Designing a minibinder for centromere protein M

The target is centromere protein M from Sarcopterygii: MATVRPFDKMPMLNAAALLLVGTEESHREQLASAMLKEPKTFEVKIHMAQSLPLPYEREHLRPRFDMVVFLINLHSQLSLSTILASLTQLDVNFFLGKVCFVATGGGQVKHCMVDIATVKKLADTHLSTLLFSEFASEDDVTCTAQRLLQMLKICAGLVPGISALYLGSFMSSTLQTDQF

The starting binder has this sequence: SAEYDEYERRQRELYERAKAAGENSALIYTYGPADEPARPGESEEERLRRLRRPRPWIDPNSPAARAAAQ

Predicted starting complex, target first:
Amino acid sequence: MATVRPFDKMPMLNAAALLLVGTEESHREQLASAMLKEPKTFEVKIHMAQSLPLPYEREHLRPRFDMVVFLINLHSQLSLSTILASLTQLDVNFFLGKVCFVATGGGQVKHCMVDIATVKKLADTHLSTLLFSEFASEDDVTCTAQRLLQMLKICAGLVPGISALYLGSFMSSTLQTDQF
Amino acid sequence: SAEYDEYERRQRELYERAKAAGENSALIYTYGPADEPARPGESEEERLRRLRRPRPWIDPNSPAARAAAQ
């Protein structure tokens, strides 16, 4: 009991912070909750906002975000326009592999008010990952949460030898805008 | 509004309970709308200070939230 081992108790160095941005409160909450429930080997903090910019902040109550996720509801033009406006408020360094778009509602093409091709071009223009999720069931949300946690781990520098810059470069050079 | 103030109070209670229970490692925070109006008696400076802070959000289905509902 006399031995003190402070470094074997530093799980806080194995942590990441994610910002979820989107107009649909239920989608943000479902995704954030699903990410909390998933088994993971690192600590996750999630912040949610309807849009950017976030209120001005000089205090350390807000983490340095490792990744930003934009939730686009394909059934809502307001969702798209809000995300477009929000993109102008994001530090350009995030577009080096630390941004992911998640488009919802794509499986119901008849009800889409947003052209899927527009969202694909948006992601390609911003050198960003694009995921499609139906949010139709817990399984759909869980699958998206698992993928985002994998990306977040890389963006936070928690995978040895791989950085967000590598992920963004690889994804951009291997993806074709017409693959989906 | 009284409904929003009650919501914030409940969220703070849930956050403190989750923190006490050691659920701190995966807590969620949320920002209110930037155009949220001033509360009664609140100055513009006080409003901006309030809006700058992220607020804790606790999953309604979490152990802490379920315990508080009893």
């Amino acid at each position: 009991m006399a031995t003190v081992r402070p470094f074997d108790k530093m799980p806080m160095l194995n942590a990441a912070a994610l910002l979820l941005v989107g107009t649909e409160e239920s989608h943000r909450e479902q995704l954030a909750s699903a990410m909390l429930k998933e088994p993971k080997t690192f600590e996750v903090k999630i912040h949610m906002a309807q849009s950017l910019p976030l209120p001005y902040e000089r205090e350390h109550l807000r983490p340095r975000f490792d990744m930003v996720v934009f939730l686009i509801n394909l059934h809502s033009q307001l969702s798209l326009s809000t995300i477009l406006a929000s993109l102008t408020q994001l530090d350009v360094n995030f577009f080096l592999g630390k941004v992911c778009f998640v488009a919802t509602g794509g499986g119901q093409v008849k009800h889409c008010m947003v052209d899927i091709a527009t969202v694909k071009k948006l992601a390609d223009t911003h050198l960003s990952t694009l995921l499609f999720s139906e949010f139709a069931s817990e399984d759909d949300v869980t699958c998206t949460a698992q993928r985002l946690l994998q990306m977040l781990k890389i963006c936070a520098g928690l995978v040895p030898g791989i950085s967000a810059l590598y992920l963004g470069s690889f994804m951009s050079s291997t993806l074709q805008t017409d693959q989906f | 509004s009284a409904e929003y103030d009650e919501y914030e109070r409940r969220q703070r209670e849930l956050y403190e309970r989750a923190k006490a229970a050691g659920e701190n490692s995966a807590l969620i925070y949320t920002y209110g709308p930037a155009d949220e109006p001033a509360r009664p008696g609140e100055s513009e400076e006080e409003r901006l200070r309030r809006l700058r802070r992220p607020r804790p959000w606790i999953d309604p289905n979490s152990p802490a939230a379920r315990a508080a509902a009893q």

All structures and binding effects here are predicted by computation, and none is an experimental result.

1. With A69Q, predicted binding is unchanged, and the starting design remains the parent. Ala69 lies in the binder's last helix and makes no lasting contact with the target. Neither does the glutamine, so its longer, polar side chain apparently has nothing to offer here.

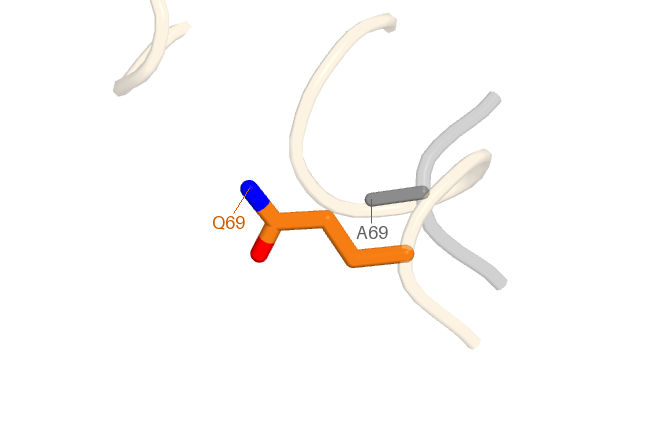
The A69Q site, with no target residue near enough to draw; close-ups show the old side chain in gray, the new one in orange and target residues in blue. In every panel, a dashed line is a polar contact in that particular model; the discussion ignores those that don't recur across predictions.

2. Together, A26V and L27Y are predicted to be strongly deleterious. In the binder's first strand, Ala26 rests against target Leu36, while Leu27 only grazes target Leu36, Val44, Lys45 and Ile46. The mutant cannot be placed reliably on the target. Both side chains grow, so crowding is possible, but we cannot tell which is responsible.

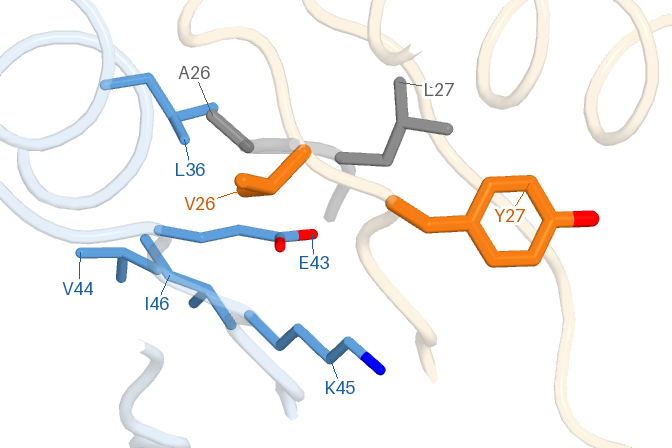
A26V and L27Y with target Leu36, Glu43, Val44, Lys45 and Ile46.

3. I28P reduces predicted binding. Ile28, in the same strand, fills a hydrophobic patch made by target Ala32, Leu36, Ile46 and Met48; with proline, the binding mode becomes uncertain. Proline has less reach, lacks a backbone NH and fits poorly in strands, so it probably harms both the packing and the strand's shape.

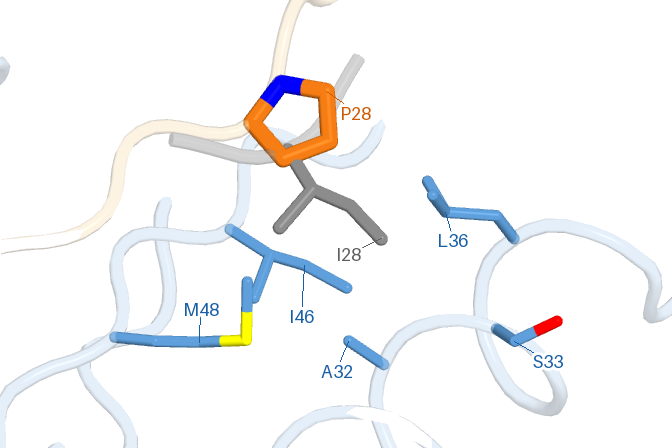
I28P with target Ala32, Ser33, Leu36, Ile46 and Met48.

4. For S25D with D59H, predicted binding is reduced. Binder Ser25 lies against target Glu43 and forms a backbone hydrogen bond with target Val44, while Asp59, in a binder loop, hydrogen-bonds to target Ser33. No dependable complex emerges for the mutant. Aspartate may be repelled by Glu43, or histidine may miss the bond to Ser33.

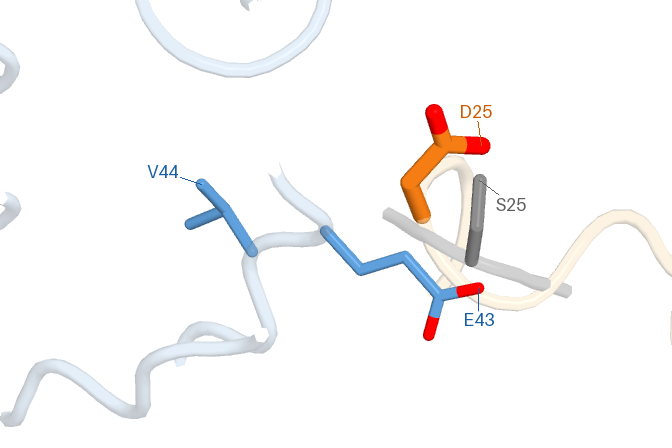
S25D with target Glu43 and Val44.

5. L51V is predicted to be neutral, and the parent stays. Leu51, in the binder's second helix, only brushes target Pro55, and valine does the same. So slight a contact seems to tolerate a shorter hydrophobic side chain.

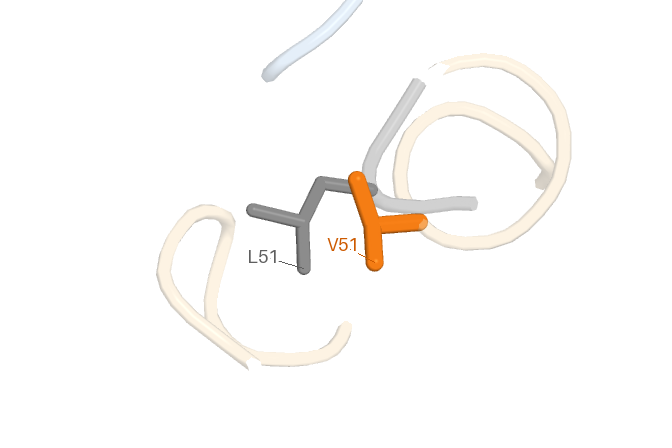
The L51V site, with no target residue near enough to draw.

6. Y29M lowers predicted binding. The backbone of binder Tyr29 hydrogen-bonds to target Ile46 and Met48, pairing the two strands, and the residue also lies against target His47. The methionine mutant has no well-defined placement. Since methionine can make the same backbone bonds, the likely loss is the flat, rigid ring beside the histidine.

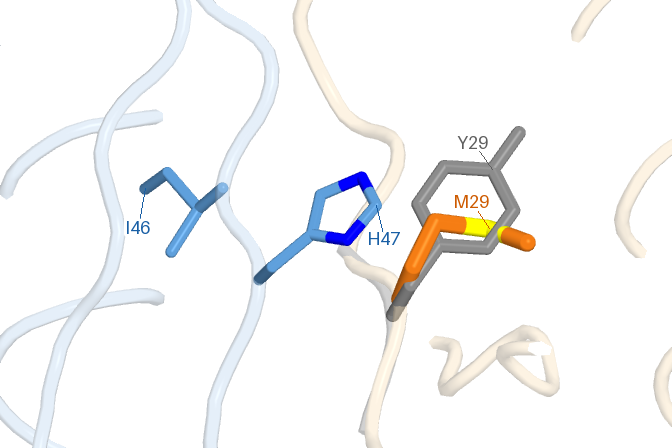
Y29M with target Ile46 and His47.

7. The pair I28V and P54Q is predicted to be deleterious. Binder Ile28 occupies the hydrophobic patch around target Leu36 and Met48, and Pro54, in the binder's second strand, leans on target His47. The mutant's position is uncertain. Valine suits a strand but may underfill the patch, while glutamine gives up proline's rigidity; either could matter.

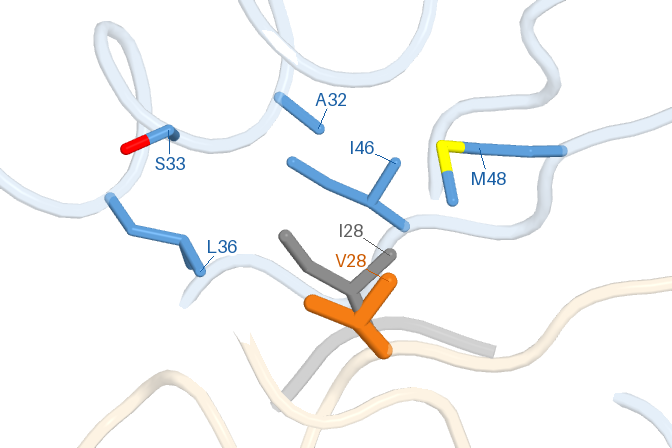
I28V with target Ala32, Ser33, Leu36, Ile46 and Met48.

8. Combining A26L and P54G sharply reduces predicted binding. In the parent these binder positions touch target Leu36 and His47, respectively, but the mutant yields no trustworthy arrangement. Leucine may be too bulky for the alanine's space, and glycine both removes a ring and loosens the backbone. Their effects cannot be separated.

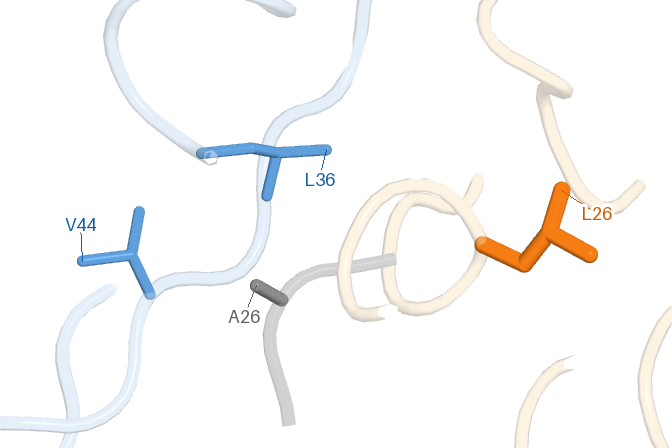
A26L laid onto the parent's pose, with target Leu36 and Val44.

9. With N24H and D59Q, predicted binding is reduced. Binder loop residue Asn24 has no persistent target contact, whereas Asp59 hydrogen-bonds to target Ser33. The mutant's binding mode is unresolved. Both mutants that replace Asp59 fare worse, suggesting that a short, acidic side chain suits this parent, although each carries a second substitution.

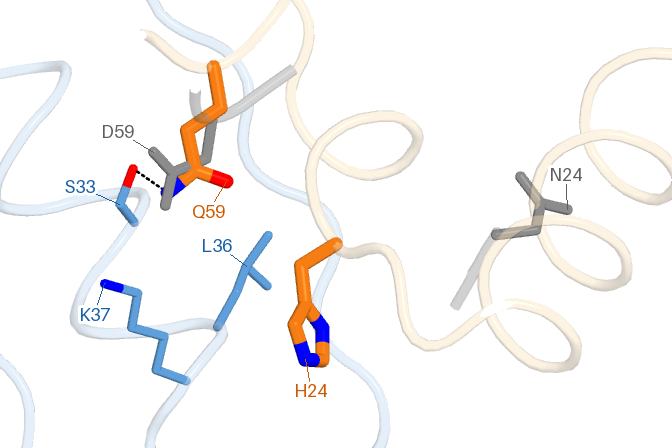
N24H and D59Q with target Ser33, Leu36 and Lys37.

10. A26V with T30E greatly improves predicted binding, and this mutant becomes the parent. Val26 keeps the alanine's contact with target Leu36, offering more hydrophobic surface and a stronger preference for strands. Glu30 still lies against target Met48, but loses the threonine's hydrogen bond to that residue's backbone and sits near the like charge of target Glu29. Those changes alone hardly explain the gain.

The binder also shifts. Its Asn24 now hydrogen-bonds to the backbone of target Leu36, and its Ala34 and Leu48 gain contacts with target Pro53 and Pro55, respectively. Meanwhile, binder Ile28 leaves target Ala32, Pro54 leaves His47, and Trp57 loses its hydrogen bond to Glu29. The new fit may be the benefit, but neither substitution can take the credit alone. Valine's success in this pair does cast suspicion on L27Y in mutant 2.

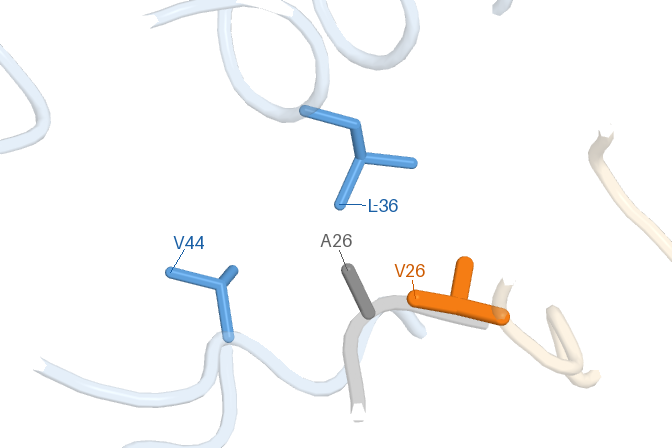
A26V with target Leu36 and Val44.

11. E30R and P60Y together are predicted to be highly deleterious. In the new parent, Glu30 sits by target Met48 and Glu29, and loop residue Pro60 rests on target Lys37. Arginine might seem a better neighbour for a glutamate, yet no reliable complex forms in the prediction. The simultaneous loss of proline prevents us from judging the charge reversal.

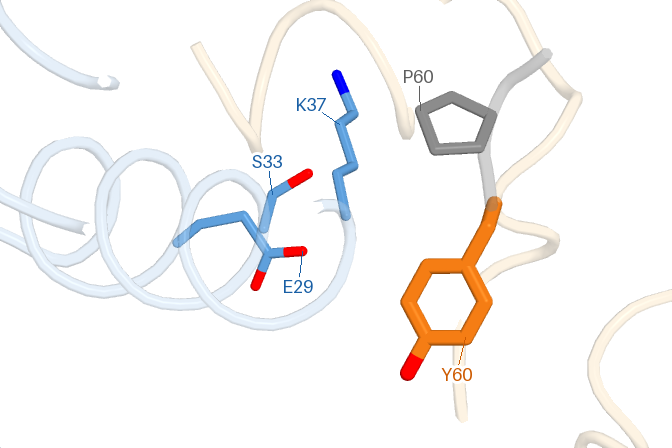
P60Y laid onto the parent's pose, with target Glu29, Ser33 and Lys37.

12. P60V alone greatly reduces predicted binding. The contact between binder Pro60 and target Lys37 gives way to an uncertain placement of the whole binder. Valine is similar in size and also nonpolar, so proline's restraint on the loop is probably what counts. Losing it could also account for mutant 11.

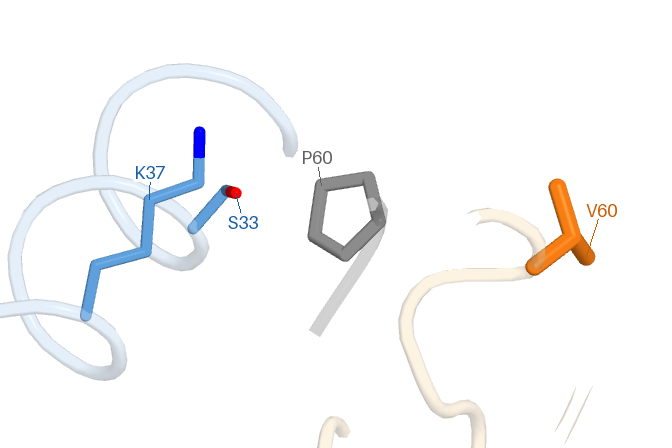
P60V laid onto the parent's pose, with target Ser33 and Lys37.

13. L48M leaves predicted binding unchanged and is not carried forward. From the binder's second helix, Leu48 contacts target Pro55 and Tyr56, and methionine keeps both contacts. Either hydrophobic side chain appears able to cover this stretch of target loop.

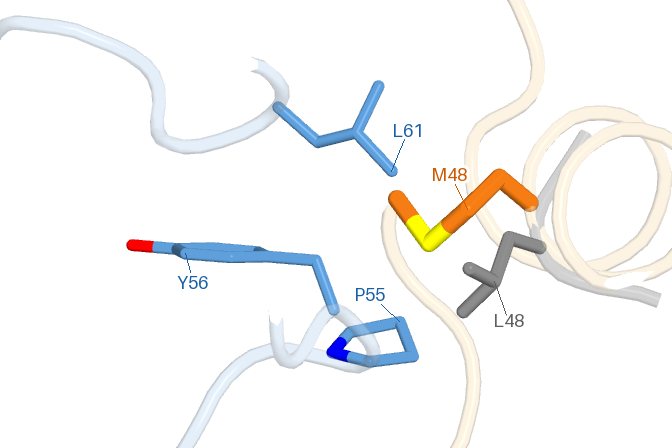
L48M with target Pro55, Tyr56 and Leu61.

14. For E30D with A34P, predicted binding is much reduced. Binder Glu30 lies on target Met48, and Ala34, in the following loop, nestles against target Pro53, Leu54 and Pro55. The mutant cannot be positioned with confidence. Aspartate keeps the charge but is shorter and less suited to strands, while proline may distort the loop; either could explain the loss.

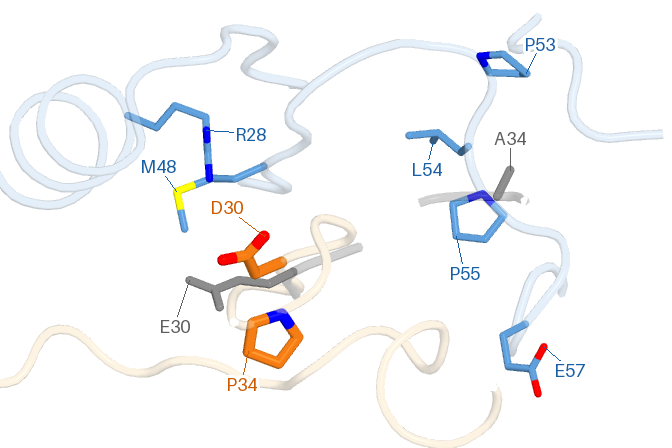
E30D and A34P with target Arg28, Met48, Pro53, Leu54, Pro55 and Glu57.

15. Y29N is predicted to be strongly deleterious. Binder Tyr29 still pairs with the backbone of target Ile46 and Met48 and covers His47, whereas the asparagine mutant has no settled binding mode. Asparagine is small, polar and a poor strand former. With methionine also unfavorable in the earlier parent, the aromatic ring looks important.

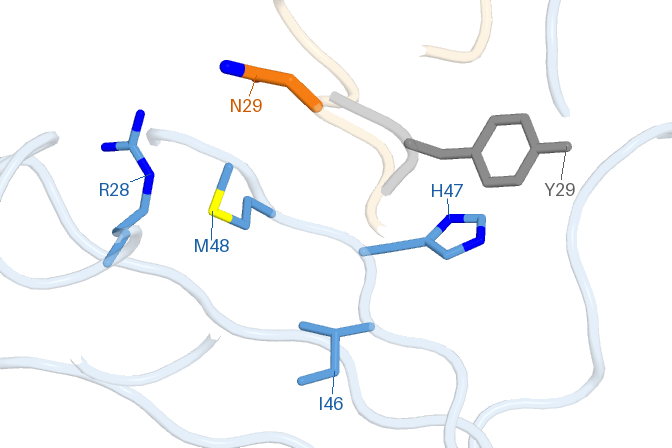
Y29N with target Arg28, Ile46, His47 and Met48.

16. R52I improves predicted binding and gives us a new parent. Arg52, in the binder's second strand, makes only glancing contact with target His47. Isoleucine instead settles against target Glu57 and Arg58, plausibly using the nonpolar parts of their side chains while removing a positive charge near Arg58. Elsewhere, binder Tyr4 comes to rest on target Arg58, and salt bridges join binder Asp5 to Arg58 and binder Arg47 to Glu57. These gains seem to outweigh the loss of binder Leu48's contacts with target Pro55 and Tyr56, and of a hydrogen bond from binder Trp57 to target Ser33.

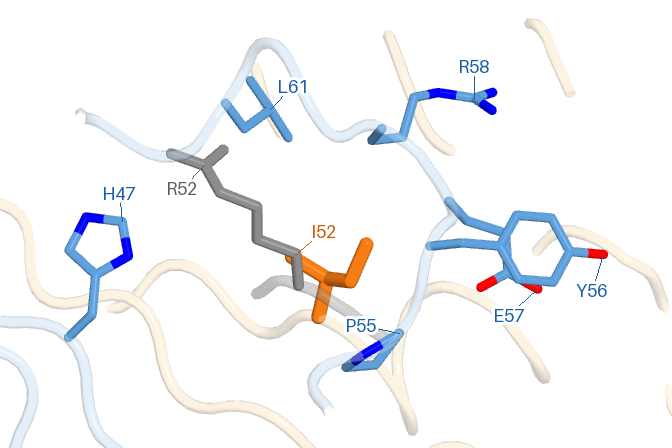
R52I with target His47, Pro55, Tyr56, Glu57, Arg58 and Leu61.

17. With Y31E and I52K, predicted binding is greatly reduced. Binder Tyr31 hydrogen-bonds to target His47, lies against His47, Leu54 and Pro55, and pairs with the backbone of Met48. Binder Ile52 contacts target Glu57 and Arg58. The mutant gives no credible placement. Glutamate puts charge where a ring met a largely nonpolar surface, and lysine restores positive charge near Arg58, so both are plausible causes.

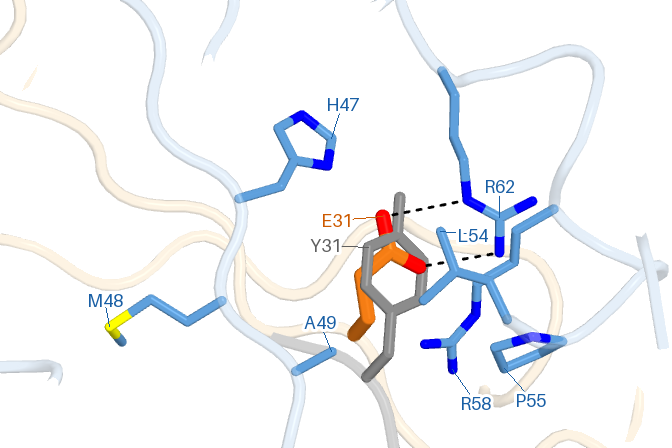
Y31E with target His47, Met48, Ala49, Leu54, Pro55, Arg58 and Arg62.

The best design is mutant 16, which carries A26V, T30E and R52I. Its interface is modelled with confidence, and its predicted binding is greatly improved over the start.

Its sequence is: SAEYDEYERRQRELYERAKAAGENSVLIYEYGPADEPARPGESEEERLRRLIRPRPWIDPNSPAARAAAQ

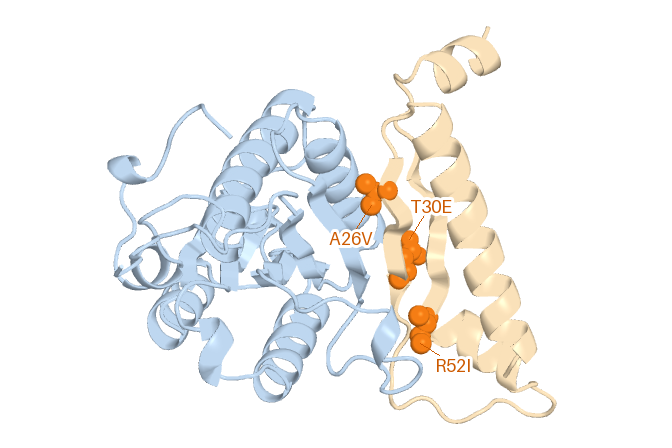
The final complex, with the target in pale blue, the binder in pale orange and the side chains that differ from the start as orange spheres.

So what does this target want? The predictions favor a binder strand that pairs with the backbone of target Ile46 and Met48. Along it, they favor tyrosine at binder position 29, against target His47, and hydrophobic Val26 and Ile28, against target Leu36 and Met48. Binder Tyr31 reaches target His47, Leu54 and Pro55, although it is never changed alone. Binder Glu30 is favored in combination with Val26, despite lying near target Glu25 and Glu29.

On one side of this strand, the predictions favor proline at binder position 60, beside target Lys37, with binder Trp57 lying against target Ser33, Leu36 and Lys37. On the other, they favor isoleucine at position 52, against target Glu57 and Arg58, accompanied by salt bridges from binder Arg47 and Asp5.

The clearest things to avoid are proline at binder position 28, loss of the ring at 29 and loss of proline at 60. Paired substitutions suggest caution with bulky residues at 26 and 27, charge at 31 and replacement of Pro54 or Asp59. The substitutions tried at 48, 51 and 69 make little predicted difference.